# Designing a minibinder against bacterial ferritin

Target, bacterial ferritin: MTLTAEKEYQHIGETAGATDHDFDLVHELTRRLETLWRCDQFIANASGKPELQKFWREIKQQEQQNVKRLKELICDEVKEECF

Starting binder, 71 residues: SSSRSSGANMKFKRAILEQIDAAEEWIEAFYKELIERGDEEEREEVKESYDEQMKTLEEIKDVVKKAMESS

The two are predicted to dock like this:
Amino acid sequence: MTLTAEKEYQHIGETAGATDHDFDLVHELTRRLETLWRCDQFIANASGKPELQKFWREIKQQEQQNVKRLKELICDEVKEECF
Amino acid sequence: SSSRSSGANMKFKRAILEQIDAAEEWIEAFYKELIERGDEEEREEVKESYDEQMKTLEEIKDVVKKAMESS
Repeated sequence: MTLTAEKEYQHIGETAGATDHDFDLVHELTRRLETLWRCDQFIANASGKPELQKFWREIKQQEQQNVKRLKELICDEVKEECF
Repeated sequence: SSSRSSGANMKFKRAILEQIDAAEEWIEAFYKELIERGDEEEREEVKESYDEQMKTLEEIKDVVKKAMESS
């Protein structure tokens, strides 16, 4: 029975994010990582266009900092009682 | 914030591990193709990026797994 047993997985993704800031952190980390590999893809696609590659590397650097901060926040939450 | 039973904490920690495993799978698949593109310098840059992302994810997994063992 999909509805009863898998309610939190099937459609309630928004509910998990709405009721727990810890899930928000993990979701955001995943989105930042997706952006990082898109940046690497775009840099490779822009071979021979150093000005465009420089722009994607600037974006990538900011996202790398976001990932580091999200990692710290997630690890802090996991170590705290609230997790 | 409320205290919680080990069952609820375990569900949350397991969900984190599942999301990280999924992300590692996608990162591996994407970078496997990308690491073959470009010249030697471009490939090394991509490999470094891949290594850093996997290191970050593995460090989070280690913290979560240790918390699961302590809880």

All structures and binding outcomes described here are computational predictions, and none comes from an assay.

## R4K/I27W/E42A/E45M

With R4K/I27W/E42A/E45M, the modelled interface deteriorated sharply from the starting design, which remained the reference. In the binder, Arg4 had hydrogen-bonded to the backbone of target Cys82, Glu45 had formed a salt bridge with target Arg57, and Ile27 and Glu42 had only grazed the surface. Methionine cannot keep that salt bridge, but no reliable pose emerged to show which change mattered.

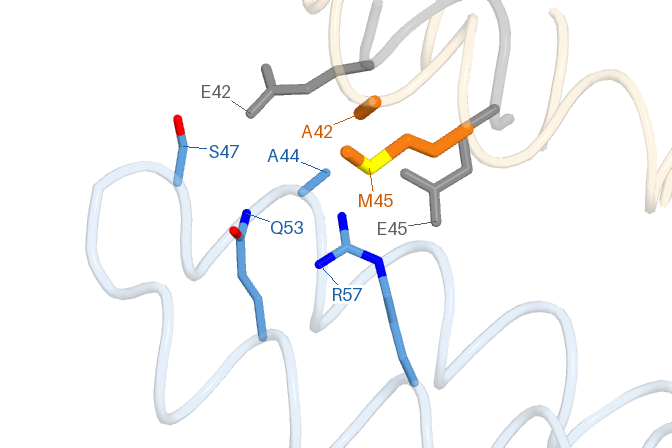
E45M and E42A laid onto the earlier pose near target Ser47, Gln53 and Arg57, with old side chains gray, new ones orange and target residues blue. Throughout, dashed lines are the polar contacts of just the one model drawn; some don't hold up in repeat predictions, and the text doesn't count them.

## Q53H

Q53H was predicted to weaken binding severely. Gln53, on the binder's second helix, had rested against target Leu33 and Leu36, and with histidine the binder found no convincing placement. A rigid, polar ring may fit this hydrophobic patch less well than a flexible chain.

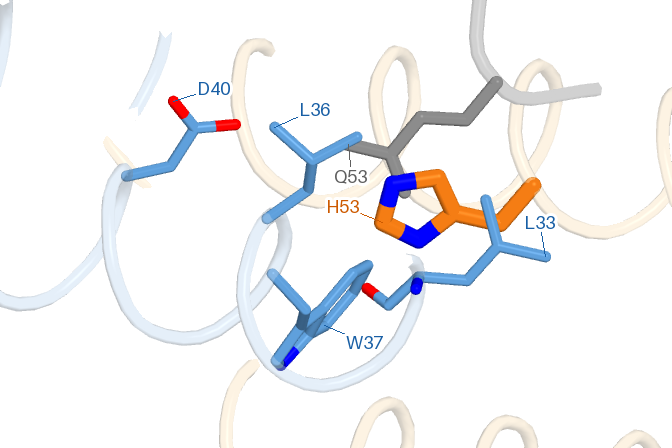
Q53H beside target Leu33, Leu36, Trp37 and Asp40.

## E45Y

E45Y was predicted to destabilize the complex greatly, leaving its geometry uncertain. The change replaced the binder carboxylate paired with target Arg57 by a bulky neutral ring. Either the lost charge or the added size could have been responsible.

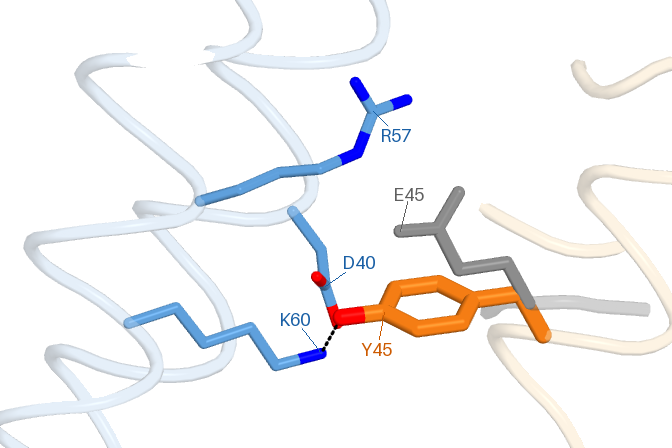
E45Y with target Asp40, Arg57 and Lys60.

## F30I/L34G/Q53Y/T56Y

The modelled interface was far poorer with F30I/L34G/Q53Y/T56Y, and no dependable pose remained. Binder Phe30 had lain against target Trp37, Leu34 against target Asp40 and Gln41, and Thr56 against target Lys71. The design stripped packing surface from the first helix, added a helix-weakening glycine and put large rings on the second helix, any of which could have hurt.

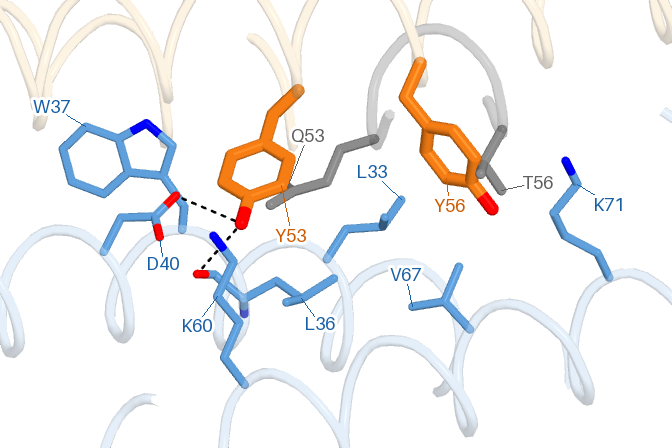
Q53Y and T56Y near target Leu33, Leu36, Trp37 and Lys71.

## F30Y/Y31W/R37F/V63T

For F30Y/Y31W/R37F/V63T, the prediction was much weaker binding. Binder Tyr31 had contacted target Trp37 and hydrogen-bonded to target Asp40, while the binder's loop residue Arg37 had hydrogen-bonded to target Asn45. Binder Val63 had sat against target Cys75, Val78 and Lys79. Both hydrogen-bonding groups were replaced and a hydroxyl entered a largely nonpolar contact, but without a trustworthy pose these costs could not be separated.

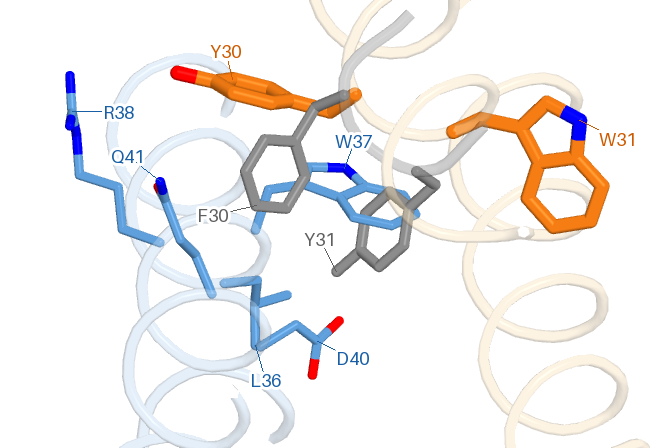
Y31W and F30Y around target Trp37, Asp40 and Gln41.

## I60S

I60S caused a steep deterioration of the modelled interface. Ile60, on the binder's second helix, had packed against target Lys71, whose side chain is hydrocarbon for most of its length. Serine offers little nonpolar surface in return, which may explain why the binder could no longer be placed reliably.

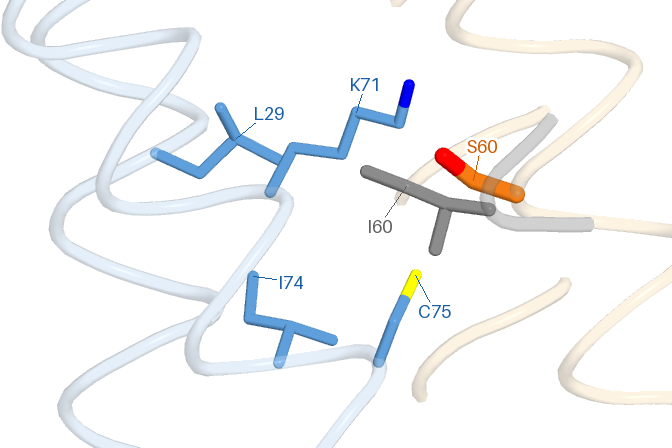
I60S laid onto the earlier pose, with target Leu29, Lys71, Ile74 and Cys75.

## I60Y

I60Y was also predicted to weaken binding drastically, again without a credible pose. Tyrosine had ample surface to offer target Lys71, so a shortage of bulk could not explain both results. The position appeared to need the size and shape of a medium aliphatic side chain.

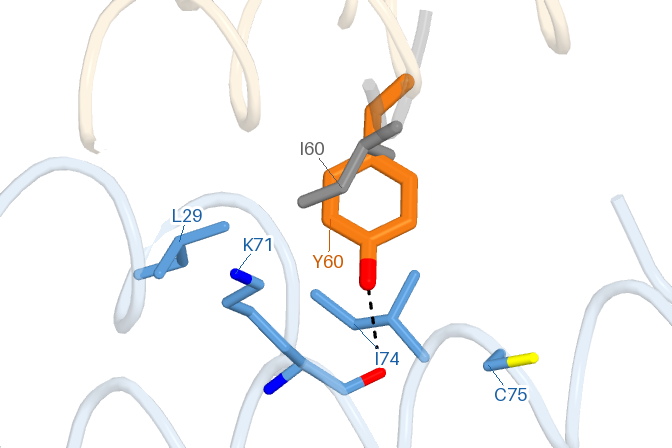
I60Y among target Leu29, Lys71, Ile74 and Cys75.

## S3N/F30W/V64E/A67L

S3N/F30W/V64E/A67L was predicted to destabilize the complex. Binder position 3 stayed free of lasting contacts, Trp30 still met target Trp37, and Leu67 reached target Asp22 and Val78. However, Glu64 lost the contact valine had made with target Val78, and as the binder shifted, its Tyr31 let go of target Asp40. A charge facing a nonpolar residue was a plausible liability, though it was not tested alone.

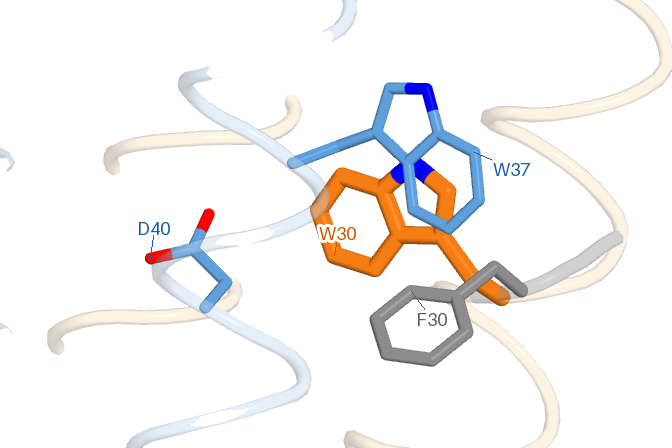
F30W near target Trp37 and Asp40, with the old binder laid onto the new pose.

## I16L/Y31N/I60T/V64I

The modelled interface deteriorated badly with I16L/Y31N/I60T/V64I, and the binder's placement became uncertain. Binder Ile16 and Val64, which had touched target Val26 and Val78 respectively, changed conservatively. The more disruptive changes were probably the loss of the ring against target Trp37 and the smaller, polar threonine against target Lys71.

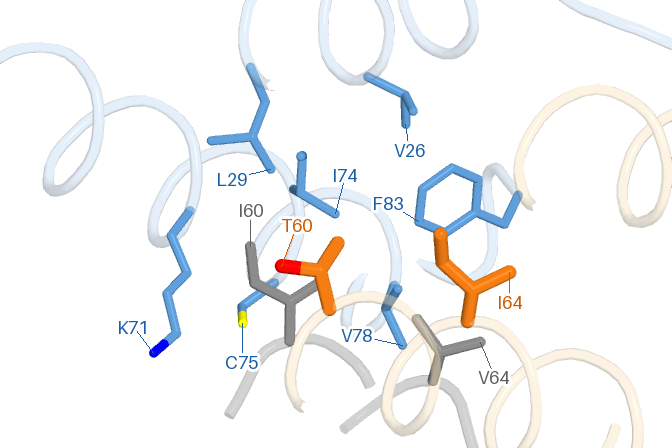
I60T and V64I near target Leu29, Lys71, Ile74 and Val78.

## K13W/I16Q/Y31R/Q53L

K13W/I16Q/Y31R/Q53L left predicted binding essentially unchanged and was not kept. In a shifted pose, binder Trp13 covered target Asp22, Phe23 and Val26, and Gln16 hydrogen-bonded to target His27 and Thr30. Binder Leu53 retained the two target leucines and added target Trp37. Arg31, though, only brushed that tryptophan and lost target Asp40, so gains and losses may have cancelled.

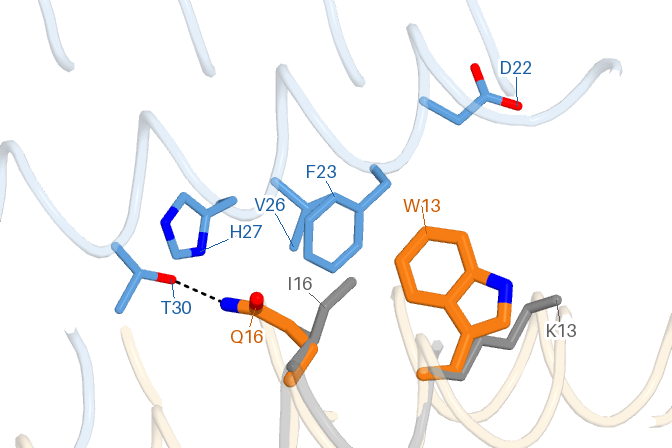
I16Q and K13W by target Phe23, Val26, His27 and Thr30, with the old binder laid onto the new pose.

## R4E

R4E made no appreciable difference to the predicted stability of the complex, and the reference stood. Binder Glu4 had no steady partner, so the hydrogen bond to the backbone of target Cys82 was gone. That bond, near the ends of both chains, apparently contributed little.

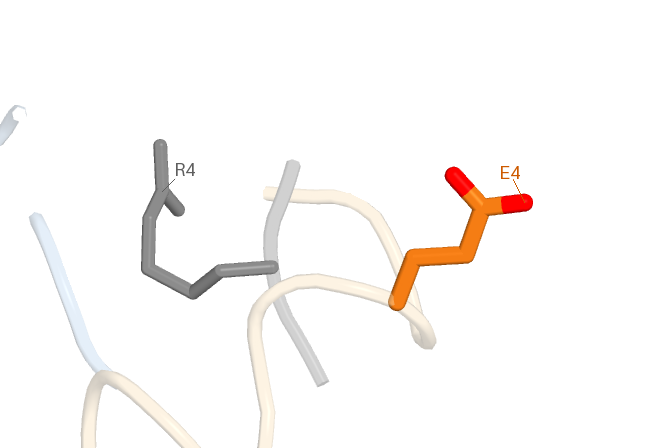
R4E, with the old binder laid onto the new pose and no target residue close enough to draw.

## F12Y

With F12Y, the binder was predicted to bind more weakly. Phe12, on its first helix, had nestled against target Asp22, Phe23 and Phe83, whereas tyrosine touched Thr19 instead. Binder Val63 and Val64 also lost contacts around target Val78, despite some new packing elsewhere. The added hydroxyl probably did not suit the site the phenyl ring had occupied.

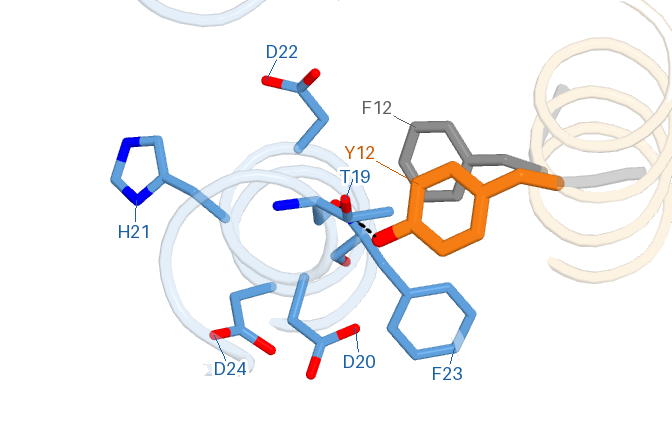
F12Y near target Thr19, Asp22 and Phe23, with the old binder laid onto the new pose.

## T56S

T56S was predicted to destabilize the complex severely, and no well-defined pose survived. Binder Thr56 had leaned on target Lys71, and serine keeps its hydroxyl but lacks its methyl group. This suggested that the nonpolar contact mattered, although one methyl hardly explains so large an effect.

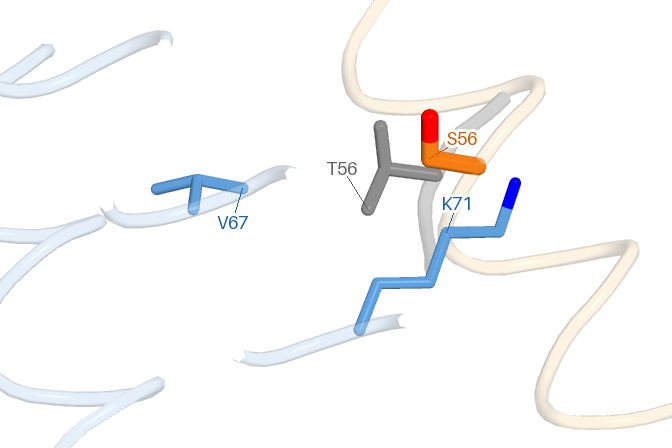
T56S laid onto the earlier pose beside target Val67 and Lys71.

## S3L/Q19E/Y31W/R37T

Much weaker binding was predicted for S3L/Q19E/Y31W/R37T. Binder Ser3 had made no regular contact, but Gln19 had touched target Val26, where glutamate would put a charge beside a nonpolar group. The side chains that had hydrogen-bonded to target Asp40 and Asn45 were also replaced. The pose was too uncertain to single out a cause.

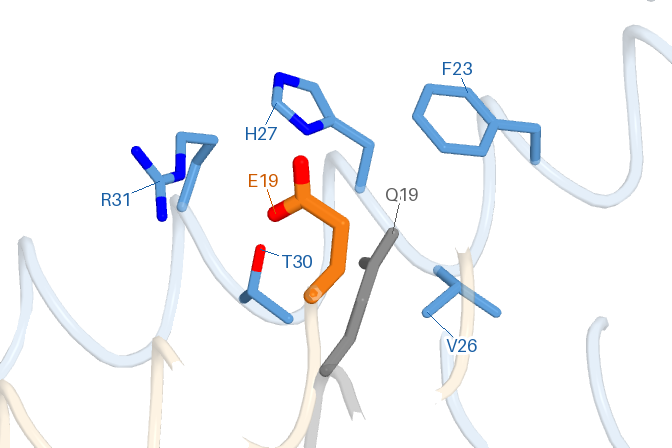
Q19E near target Phe23, Val26, His27 and Thr30.

## Y31F

Y31F improved the modelled interface and became the reference. Binder Phe31 kept the ring against target Trp37 but gave up target Asp40. The binder shifted, bringing its Phe12, Ile16 and Ile20 against target Asp20, Phe23 and Val26 respectively, while its Glu45 salt bridge and its Ser49 hydrogen bond to target Asp40 disappeared. In this arrangement, extra packing along the first helix seemed to outweigh the lost polar contacts.

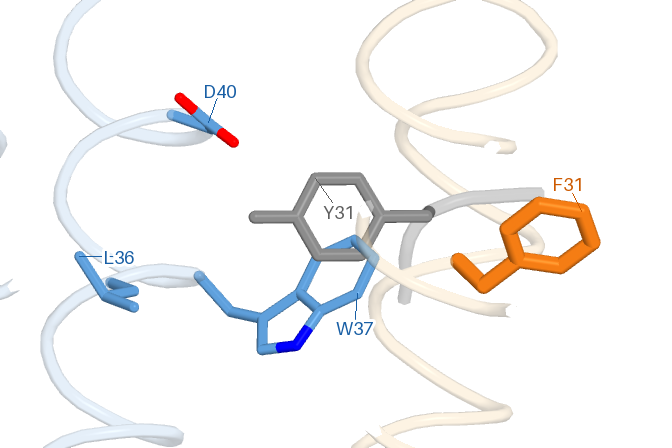
Y31F beside target Leu36, Trp37 and Asp40.

## A15K/F30Y/E33I/V63F

Against the new reference, A15K/F30Y/E33I/V63F was predicted to weaken binding greatly, with no reliable pose. Binder Ala15 had contacted target Phe23, and Val63 had contacted target Val78 and Phe83, so larger side chains may have crowded both sites. Binder position 30 gained a hydroxyl near target Trp37 and Arg38, and isoleucine could not keep Glu33's hydrogen bond to target Gln41.

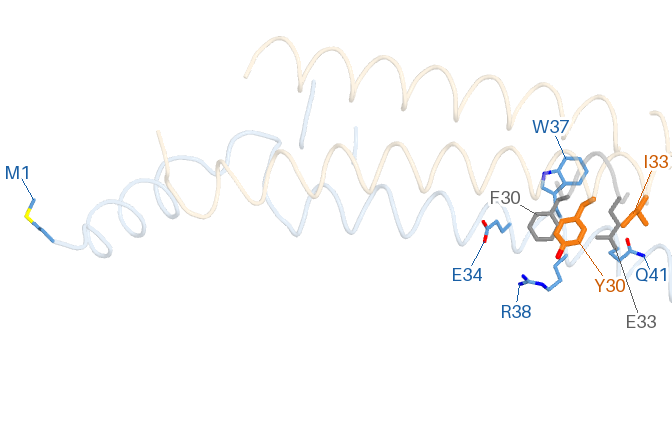
F30Y and E33I near target Trp37, Arg38 and Gln41.

## Q53Y

Q53Y, made on the Phe31 reference, was predicted to destabilize the complex substantially. Binder Gln53 had touched target Leu33 and Trp37, hydrogen-bonding to the latter. Tyrosine kept both neighbours, added target Leu36 and hydrogen-bonded to target Asp40 instead, so its local contacts did not explain the result. The binder moved, however, and its Phe12, Ile20 and Phe30 each lost a contact, suggesting that the ring fitted only at the first helix's expense.

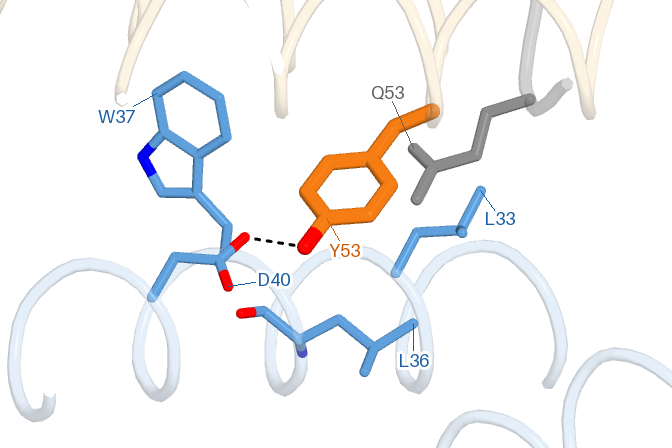
Q53Y against target Leu33, Leu36, Trp37 and Asp40.

## F30K/F31Y/K55Q/E59D

F30K/F31Y/K55Q/E59D was predicted to strengthen binding and replaced the reference. Binder Lys30 stayed against target Trp37 but lost Arg38, and the restored Tyr31 regained its hydrogen bond to target Asp40. Binder Asp59 formed a salt bridge with target Lys71, which Glu59 had done at the start but not in the Phe31 design. Position 55 remained out of contact. The pose shifted again, trading the first-helix packing gained with Y31F for binder Asn9 and Phe12 against target Glu81 and binder Trp26 against target Trp37. No single change could be credited.

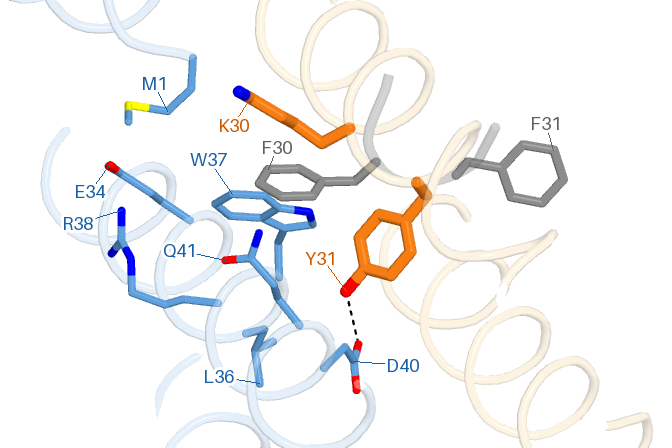
F30K and F31Y around target Trp37, Arg38 and Asp40.

## What the predictions favor for this target

The best design carried F30K/K55Q/E59D relative to the start. It had a confidently modelled interface and was predicted to bind much more tightly than the starting binder.

Its sequence: SSSRSSGANMKFKRAILEQIDAAEEWIEAKYKELIERGDEEEREEVKESYDEQMQTLEDIKDVVKKAMESS

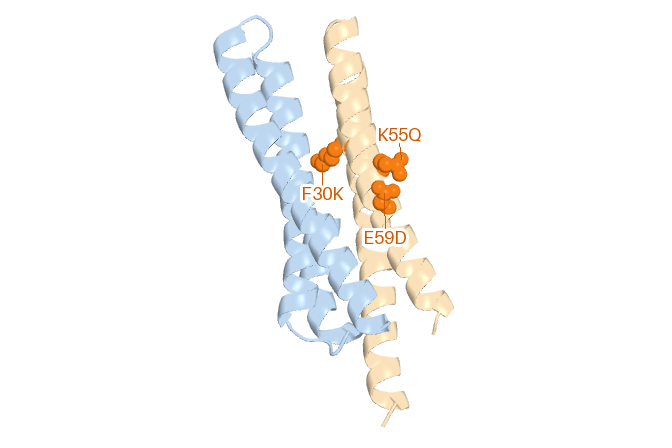
The whole final complex, with the target pale blue, the binder pale orange and side chains that differ from the start as orange spheres.

On the binder's first helix, the predictions favored phenylalanine over tyrosine at position 12, against target Phe23, with Ala15, Ile16 and Gln19 covering target Phe23 and Val26. Target Trp37 was enclosed by binder Trp26, Lys30 and Tyr31. Position 30 did not need a ring, and both phenylalanine and tyrosine served at 31, so the hydrogen bond to target Asp40 depended on context for its value.

On the second helix, they favored a non-aromatic side chain at 53 against target Leu33 and Leu36: glutamine, or possibly leucine. Target Lys71 was best met by Thr56 and Ile60 for packing and an acid at 59 for its charge. Binder Val63 and Val64 supplied compact nonpolar surface against target Val78. Glu45 opposite target Arg57 looked worth keeping, although one improved design did without that salt bridge, whereas the binder's Arg4 was dispensable.

The clearest things to avoid were histidine or tyrosine at 53, tyrosine at 12, 45 or 60, and serine at 56 or 60. A new local contact was a poor guide to predicted binding when making it displaced the rest of the binder.